# Questions at a Nanobody Interface: Peptidase C39 Domain-Containing Protein

The target is the peptidase C39 domain-containing protein from Hydrogenivirga caldilitoris, and the binder is a nanobody. Residues are numbered in order along each chain shown.

Target sequence: MRWLPFLFLFVIGCSHMDPKSGMYLPLGTYTGVATSVKVKVKTAQELKFTNVVRQKLDYSCGSATVATIFNYYLGVPVEEEKVTHRMFEIGDKEKIAQRKGFSLLDMKRFAESYRFKAYGIKTDIKGLVKLNKPAIVTVVIGNYKHFVVFRGVYKGRVFIADPAFGNTILTPEEFERIWYKNIALVIEPKEGKTDNKLAITEKDMQTVSAGYLRGELVHQMLPTYRYSTDF

Starting nanobody, the first working design: QVQLQESGGGLVQAGGSLRLSCAASGSGFIIINMGWYRQAPGKQRELVAAITRGGSTEYANSVKGRFTISRDNAANTVYLQMNSLKPEDTAVYYCNVKAYRSLVKEFTYWGQGTQVTVSS

Predicted starting complex, target first:
Amino acid sequence: MRWLPFLFLFVIGCSHMDPKSGMYLPLGTYTGVATSVKVKVKTAQELKFTNVVRQKLDYSCGSATVATIFNYYLGVPVEEEKVTHRMFEIGDKEKIAQRKGFSLLDMKRFAESYRFKAYGIKTDIKGLVKLNKPAIVTVVIGNYKHFVVFRGVYKGRVFIADPAFGNTILTPEEFERIWYKNIALVIEPKEGKTDNKLAITEKDMQTVSAGYLRGELVHQMLPTYRYSTDF
Amino acid sequence: QVQLQESGGGLVQAGGSLRLSCAASGSGFIIINMGWYRQAPGKQRELVAAITRGGSTEYANSVKGRFTISRDNAANTVYLQMNSLKPEDTAVYYCNVKAYRSLVKEFTYWGQGTQVTVSS
């Protein structure tokens, strides 16, 4: 039995009067005049989606994943809605409707419509590491195909930008179990220069080091059980 | 966390119809499977109907042809249309949801149950 809090309710509510997830910090009256400075405070959920476009609809994980690559790897600002509309415009509308989602081919065509080179590869984790670029991969969750961005590997952990779950970390074995047919889509930046915000950051490296120690101790001391309300 | 809101149960005469619904709310999950189980007094909980995210369905033999499961993925809601109800269908009906809160761990959630009583 596990007493995990409801993590999907992790967004700290609107208990503050700040209209856009910011708050005002009073600076006091050092000069006899009250002053304040607006400080933006990000929620835990906003931090989890740093440099990840969050999907808004069930079949928009492809659009959100493409938007993540465009905004944070290619440096081309684009909204999920525009990506969705464009992929419908240039794709096979009947197949998209029947599938209730976009394919890697739809995403490739979208990137090519912006004059980016895009290509599919079939490889393994070592091949993705050698590529040293973010890549869109299909993962399977139960019977559902889902798109995520492979960001890289650091200290035996696979870093994923996920339009549904935000930034997440997997073991290589966990990633291999869900990776659909070892297929990835690569979209090449123009001119070879990027501000790659999907690269593994120093904060990511610190998170793995701290999480590894805590996770290893907890795992070794307590067995991991599936949480269940089955009778 | 997934929160489940069930509705649509009650008392009905044999041959009548009821429509159960179960809405899943919250964020930070992907719902894969939704379904309905039932438990009559003194009996084991049994599957009634299940539906995958892609629309594939499964039915207990005892309800096949009389019950129809459907889902609205945008609303994260599952429905059970129960036609030609029999007294043997009298049970507490439980919504069941299987969801991922991460890429690797599946969780099972149950509703509180709703009573269906079919009078002769």
């Amino acid at each position: 039995m596990r007493w995990l809090p409801f993590l999907f309710l992790f967004v700290i509510g609107c208990s503050h009067m700040d209209p856009k997830s910011g708050m005002y910090l009073p600076l006091g009256t050092y000069t006899g005049v009250a002053t304040s400075v607006k400080v933006k405070v990000k929620t835990a959920q906003e931090l989890k989606f740093t440099n990840v476009v969050r999907q808004k609809l069930d079949y928009s994980c492809g659009s959100a994943t493409v938007a993540t690559i465009f905004n944070y790897y290619l440096g081309v600002p684009v909204e999920e809605e525009k990506v969705t509309h464009r992929m419908f415009e240039i794709g096979d509308k009947e197949k998209i409707a029947q599938r209730k989602g976009f394919s890697l081919l739809d995403m490739k065509r979208f990137a090519e419509s912006y004059r980016f080179k895009a290509y599919g590869i079939k490889t393994d984790i070592k091949g993705l590491v050698k590529l040293n670029k973010p890549a869109i991969v299909t993962v399977v969750i139960g019977n559902y195909k889902h798109f995520v961005v492979f960001r890289g590997v650091y200290k035996g952990r696979v870093f994923i930008a996920d339009p549904a779950f935000g930034n997440t970390i997997l073991t290589p074995e966990e990633f291999e179990r869900i990776w659909y047919k070892n297929i990835a889509l690569v979209i090449e930046p123009k001119e070879g220069k990027t501000d790659n915000k999907l690269a593994i950051t120093e904060k990511d490296m610190q998170t793995v080091s701290a999480g590894y120690l805590r996770g290893e101790l907890v795992h070794q001391m307590l067995p991991t059980y599936r949480y269940s309300t089955d009778f | 966390q997934v929160q489940l809101q069930e509705s649509g149960g009650g008392l009905v005469q044999a041959g009548g119809s009821l429509r159960l619904s179960c809405a899943a709310s919250g964020s930070g999950f992907i719902i894969i499977n939704m379904g309905w189980y039932r438990q009559a007094p003194g009996k084991q909980r049994e599957l009634v109907a299940a539906i995958t995210r892609g629309g594939s369905t499964e039915y207990a033999n005892s309800v096949k042809g009389r019950f129809t499961i459907s889902r609205d993925n945008a609303a994260n809601t599952v429905y059970l249309q129960m036609n030609s109800l029999k007294p043997e269908d009298t049970a507490v009906y439980y919504c069941n949801v299987k969801a991922y809160r991460s890429l690797v761990k599946e969780f099972t959630y149950w509703g509180q149950g709703t009573q269906v009583t079919v009078s002769s």

Every structure here is a computer prediction, and the effect of each sequence change is inferred from how a prediction model rates the interface, not from a measurement.

## S27F + I32Y + S102L + T108H

What happens when two CDR1 residues and two CDR3 residues all become bulkier, as in S27F + I32Y + S102L + T108H?

Result: predicted affinity falls sharply, and the working design stays as it was. Binder I32 had rested against target I141 and Y144. S27 and S102 only grazed R54 and F165, and T108 had no lasting contact. The model finds no reliable placement for the new design, so its contacts cannot be read. One possible reason is that tyrosine, larger and more polar, suits the I32 site poorly, but the four substitutions are not separated.

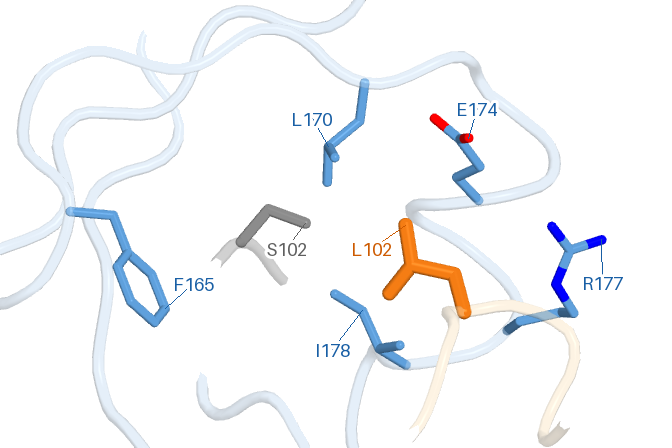
S102L on the binder, with the old side chain in gray, the new one in orange and target residues F165, L170, E174, R177 and I178 in blue, the variant laid onto the earlier design's pose. Each close-up shows one of several predicted models, with close polar atoms joined by dashes; some don't hold up in repeat predictions, and the text doesn't count them.

## I30M + T52N + G54D

Now I30M in CDR1 joins T52N and G54D in CDR2. Does a flexible side chain, an amide and a negative charge help?

Result: this design is predicted to bind better, and all three substitutions are carried forward. M30 keeps the contacts of I30 with target I141, Y144, H146 and F165, giving up only A164. T52 merely brushed N143, whereas the side chain of N52 hydrogen-bonds to the backbone of G142. D54 sits lightly near K100, N143 and Y144. The pose shifts too: I32 now also reaches G142, and binder N73 hydrogen-bonds to D58. These added polar contacts may explain the gain, though no single substitution can claim it.

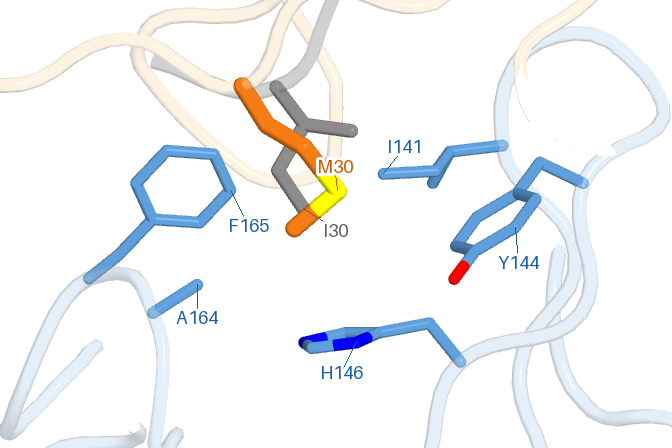
I30M on the binder, beside target residues I141, Y144, H146, A164 and F165.

## F29I + R53S + L103F

Three loops change at once: F29I in CDR1, R53S in CDR2 and L103F in CDR3. Can the interface absorb that?

Result: the predicted effect is strongly negative, so the working design is kept. Before the change, binder R53 formed a salt bridge with target D58 and lay against Y144, while L103 contacted I141, F165 and I178. F29 only skimmed F165. No trustworthy pose emerges for the variant. Serine carries no charge to pair with D58, which may account for part of the loss.

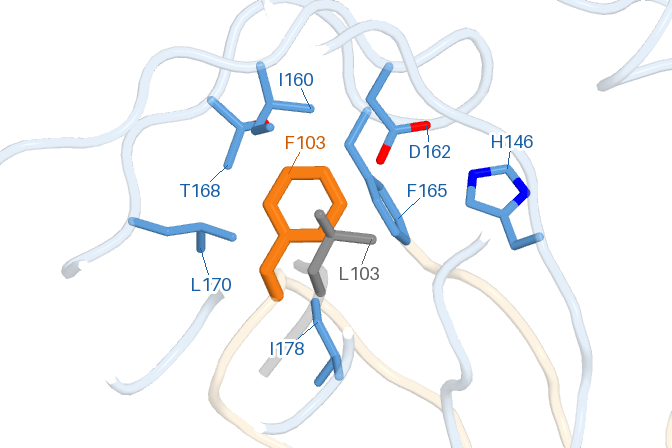
L103F on the binder, beside target residues H146, I160, D162, F165, T168, L170 and I178, the variant laid onto the earlier design's pose.

## M30L + L103E + V104I

M30L and V104I each trade one hydrophobic side chain for another, while L103E brings a charge into CDR3. How does the mixture fare?

Result: by the model, this design is far less likely to bind, and nothing is carried forward. M30 had contacted target I141, Y144, H146 and F165; L103 had met I141, F165 and I178; V104 had rested against E174. The replacements have no dependable pose. A likely contributor is the negative charge of E103 among largely hydrophobic neighbors, although M30L and V104I could also matter.

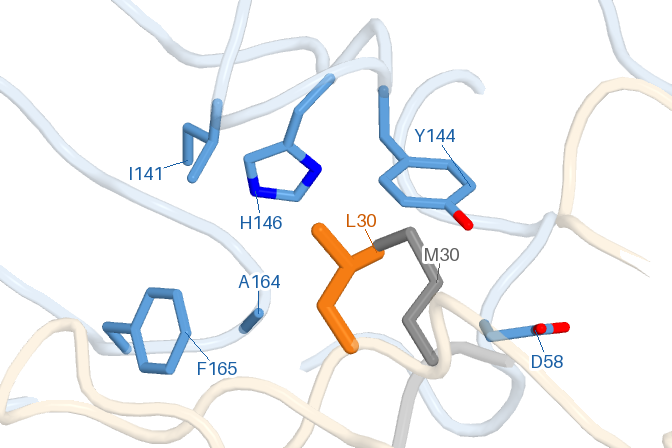
M30L on the binder, beside target residues D58, I141, Y144, H146, A164 and F165.

## G28S + R53L + D54E + R101Y

Consider G28S in CDR1, R53L and D54E in CDR2, and R101Y in CDR3. Can leucine stand in for arginine if it still reaches the same neighbors?

Result: predicted affinity decreases greatly, and the working design remains. L53 does still touch target D58 and Y144, but the salt bridge is gone, as it must be with an uncharged side chain. E54 rests against Y144, S28 skims T224, and Y101 grazes F165 just as R101 did. The pose also moves: M30 loses I141 and H146, and N52 loses its hydrogen bond to the G142 backbone. The missing charge pair is a plausible cause, not an isolated one.

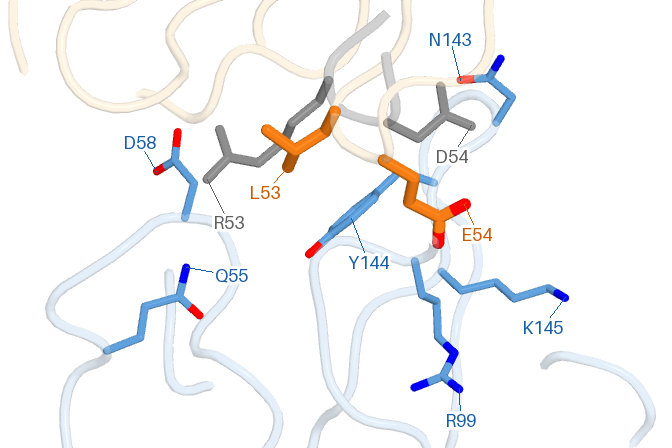
R53L and D54E on the binder, beside target residues Q55, D58, R99, N143, Y144 and K145.

## M30F + R53M + G55W + V104R

Here come two aromatic rings, M30F and G55W, along with R53M and V104R. Since target E174 is negative, might an arginine at 104 be welcome?

Result: the design is predicted to bind much worse, and it is set aside. M30 had its four contacts, R53 its bridge to D58, and V104 its contact with E174, while G55 only brushed K100. None of the new side chains is placed with confidence, so no bond between R104 and E174 can be claimed. Methionine at 53 cannot replace the lost positive charge, which may again be part of the trouble.

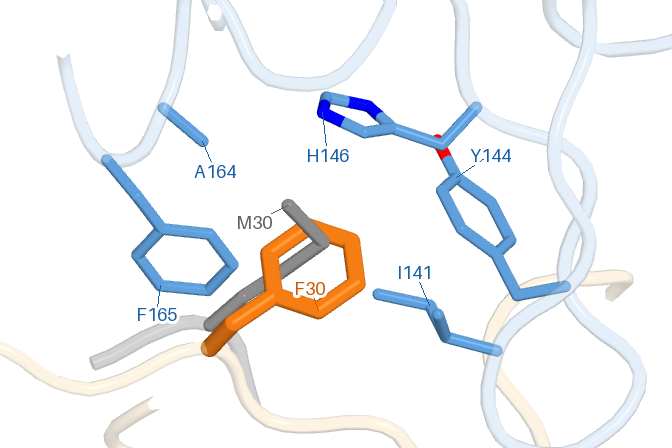
M30F on the binder, beside target residues I141, Y144, H146, A164 and F165, the variant laid onto the earlier design's pose.

## G28R + I32T + S102R + L103P

G28R and I32T alter CDR1; S102R and L103P alter CDR3. Could new charged contacts pay for a smaller residue at 32?

Result: predicted affinity falls by a large margin, and the working design does not change. R102 gains a good deal: a salt bridge with target E174, a hydrogen bond to the backbone of I169 and contact with R226. Yet T32 keeps only Y144, where I32 also met I141 and G142. P103 trades I178 for T168, R28 grazes Q45 and K48, and N52 loses its bond to G142. Threonine is smaller and more polar than isoleucine, which may weaken the hydrophobic contact.

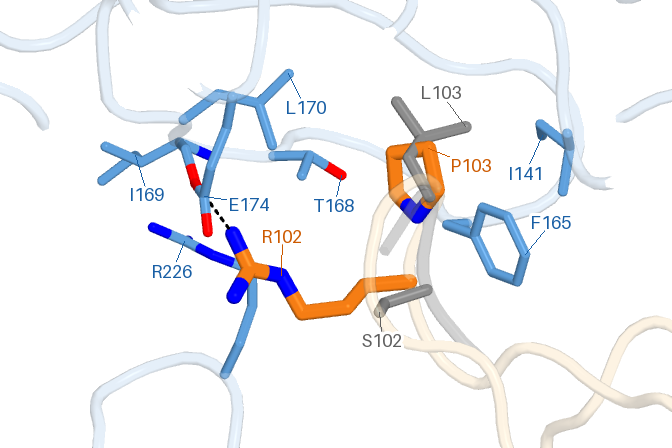
L103P and S102R on the binder, beside target residues I141, F165, T168, I169, L170, E174 and R226.

## R101S + S102I + V104K

All three substitutions lie in CDR3: R101S, S102I and V104K. Is this stretch of the loop tolerant?

Result: the predicted effect is heavily negative, and the earlier residues stay. Binder R101 and S102 had only grazed target F165, and V104 had lain against E174. Lysine there has the opposite charge to E174, but the model gives no firm pose that would show them pairing. The contacts do not explain this result.

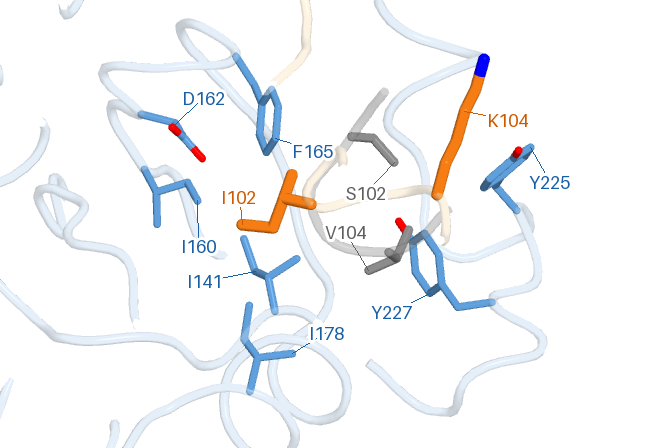
S102I and V104K on the binder, beside target residues I141, I160, D162, F165, I178, Y225 and Y227.

## G28M + M30W + I32L + Y100T

Three CDR1 substitutions, G28M, M30W and I32L, meet Y100T in CDR3. What if the aromatic ring moves, in effect, from 100 to 30?

Result: this one is much less likely to bind, by the model, and the working design holds. W30 contacts target Y144, H146, A164 and F165 but no longer I141. L32 keeps only I141. Y100 had touched I141 and G142 and hydrogen-bonded to the G142 backbone; T100 merely skims I141, F165 and F231. N52 loses its bond to G142, and N73 its contacts with D58, though R101 gains F231. Threonine's small, ringless side chain offers less surface, a probable part of the loss.

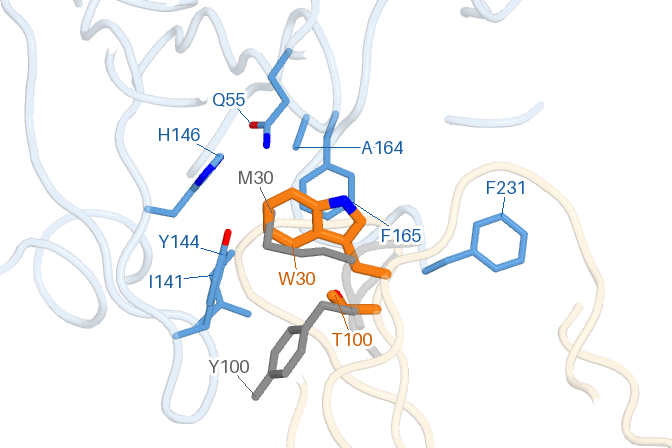
M30W and Y100T on the binder, beside target residues Q55, I141, Y144, H146, A164, F165 and F231.

## R53M + G55D + Y100M

R53M and G55D change CDR2, and Y100M changes CDR3. Can methionine serve at two polar contact points?

Result: predicted affinity drops steeply, and none of the three is kept. R53 had bridged to target D58, Y100 had hydrogen-bonded to the backbone of G142, and G55 had just touched K100. The variant's pose is too uncertain to interpret. Methionine has neither a positive charge nor a hydroxyl group, so both polar contacts would be expected to go.

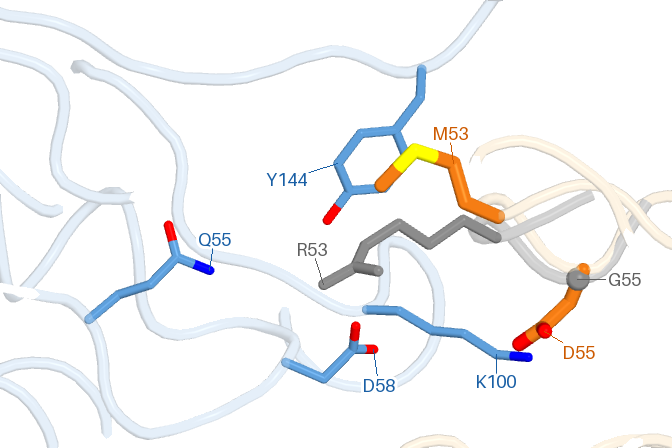
R53M and G55D on the binder, beside target residues Q55, D58, K100 and Y144, the variant laid onto the earlier design's pose.

## F29Y + R53K + F107Y + T108D

F29Y, R53K, F107Y and T108D touch all three loops. Does it matter which positive residue faces D58?

Result: predicted affinity rises, and all four substitutions join the working design. K53 retains the salt bridge with target D58 and the contact with Y144, as its positive charge allows. Y29, Y107 and D108 make no steady contact. Elsewhere, the side chain of binder N33 gains a hydrogen bond to the G142 backbone, and D54 now rests against Y144. Those gains fit the improvement, but which substitution brings them about is unclear.

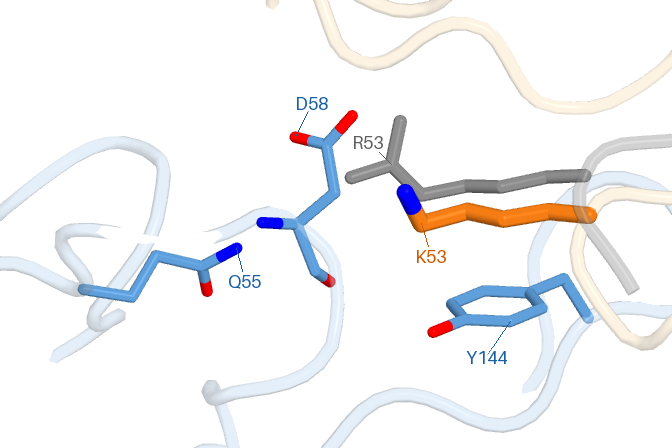
R53K on the binder, beside target residues Q55, D58 and Y144.

## M30I + K53R + S102G + D108T

M30I, K53R and D108T restore residues of the starting nanobody, and S102G is new. Is the way back harmless?

Result: no; the design is predicted to bind far worse, and the working design stands. R53 keeps the salt bridge with target D58 and even adds a hydrogen bond to its backbone. I30 exchanges I141 for A164, G102 still grazes F165, and T108 touches nothing steadily. The striking change is at unaltered I32, which loses I141, G142 and Y144. That lost hydrophobic contact may explain the fall, but not which substitution causes it.

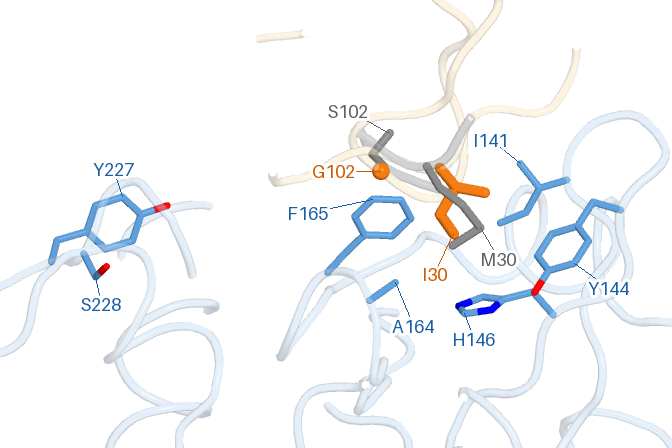
M30I and S102G on the binder, beside target residues I141, Y144, H146, A164, F165, Y227 and S228.

## I32L + N52D + S102N + Y107P

I32L and N52D are close relatives of what they replace; S102N and Y107P alter CDR3. Are near matches near enough?

Result: the predicted effect is strongly negative, and the old residues remain. I32 had contacted target I141, G142 and Y144, and N52 had hydrogen-bonded to the G142 backbone. S102 only brushed F165, and Y107 had no steady partner. With no settled pose, the new contacts are unknown. Aspartate replaces a neutral amide with a negative charge, which may upset the bond to G142.

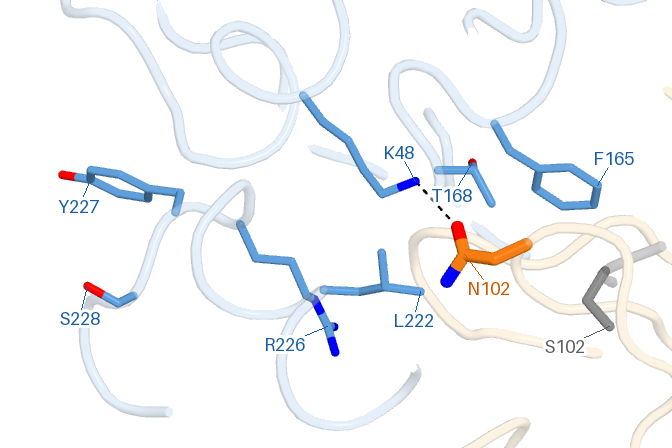
S102N on the binder, beside target residues K48, F165, T168, L222, R226, Y227 and S228.

## N33Y + D54G + R101Y + L103Q

N33Y, D54G, R101Y and L103Q spread across the three loops. Can new hydrogen bonds replace old ones?

Result: the design is predicted to bind worse, a plain drop rather than a large one, and the working design is retained. Y33 bonds to and touches target N143 instead of bonding to the G142 backbone. Q103 keeps I141, F165 and I178, adds T168, and hydrogen-bonds to D162 and T168. The backbone of Y101 bonds to R226, and V104 gains L170. Against this, G54 only grazes Y144 and K100, N52 loses its G142 bond, and Y100 loses its contact with G142. Weaker anchoring at G142 may outweigh the additions.

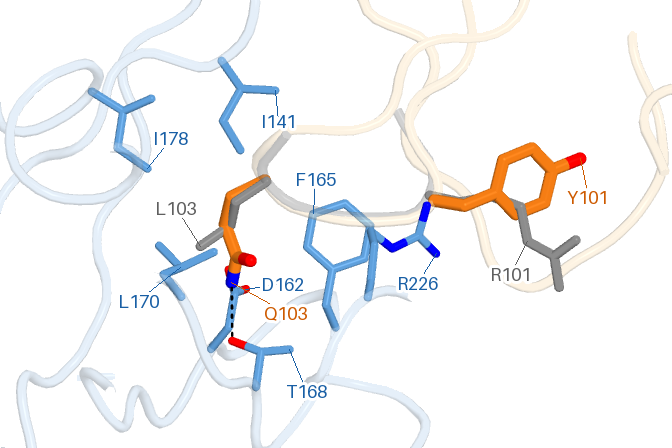
L103Q and R101Y on the binder, beside target residues I141, D162, F165, T168, L170, I178 and R226.

## N52S + K53L + R101L + S102W

N52S and K53L revise CDR2, while R101L and S102W make CDR3 more hydrophobic. Is a large new contact surface worth having?

Result: predicted affinity falls a long way, and the working design is unchanged. W102 does reach target L170, Y227 and S228, and L101 skims F165 and R226. But S52 and N33 now hydrogen-bond to N143 rather than to the G142 backbone, and I32 loses G142. L53 still touches D58 and Y144 without a salt bridge. Leucine's lack of charge is a likely contributor.

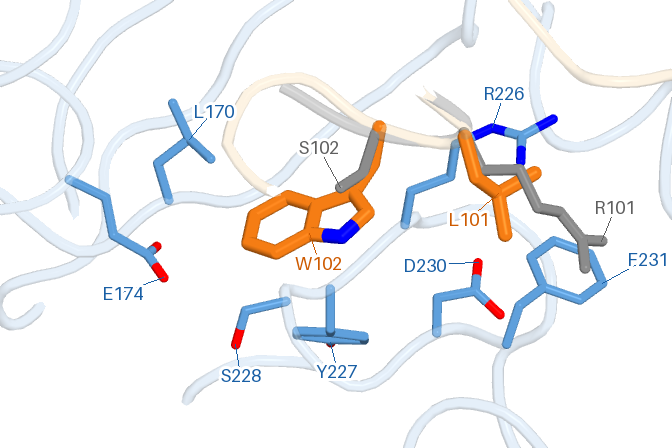
S102W and R101L on the binder, beside target residues L170, E174, R226, Y227, S228, D230 and F231.

## The Best Design

The best design is the start plus I30M + T52N + G54D + F29Y + R53K + F107Y + T108D, and its predicted affinity is far higher than that of the start.

Final nanobody: QVQLQESGGGLVQAGGSLRLSCAASGSGYMIINMGWYRQAPGKQRELVAAINKDGSTEYANSVKGRFTISRDNAANTVYLQMNSLKPEDTAVYYCNVKAYRSLVKEYDYWGQGTQVTVSS

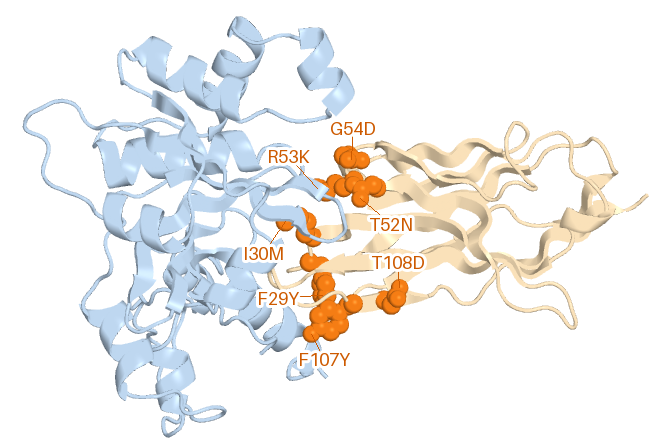
The whole final complex, with the target in pale blue, the binder in pale orange and the side chains that differ from the start as orange spheres.

## What This Target Wants from a Binder

The predictions favor a hydrophobic core flanked by polar anchors. In CDR1, M30 and I32 cover target I141, Y144 and nearby residues. Leucine, isoleucine, phenylalanine and tryptophan at 30, and tyrosine, threonine and leucine at 32, all appear in designs that fall, always with company. In CDR3, L103 fills the space by I141, F165 and I178; phenylalanine, glutamate, proline and glutamine there accompany losses.

Around G142, the side chains of N33, N52 and Y100 hydrogen-bond to the target's backbone. Small or polar stand-ins, even ones that find N143, do not preserve the prediction.

At 53, facing D58, a positive charge is favored: every design with serine, leucine or methionine there falls sharply. Charge alone is not enough, since one design with the bridge intact also falls. D54 adds contact with Y144.

V104 meets E174, yet neither lysine nor arginine there comes with a gain. Changes at S102 are also best avoided, even those that add contacts, though none was tested alone. The broad lesson is to protect the G142 bonds, the D58 bridge and the hydrophobic core before seeking new contacts at the edge.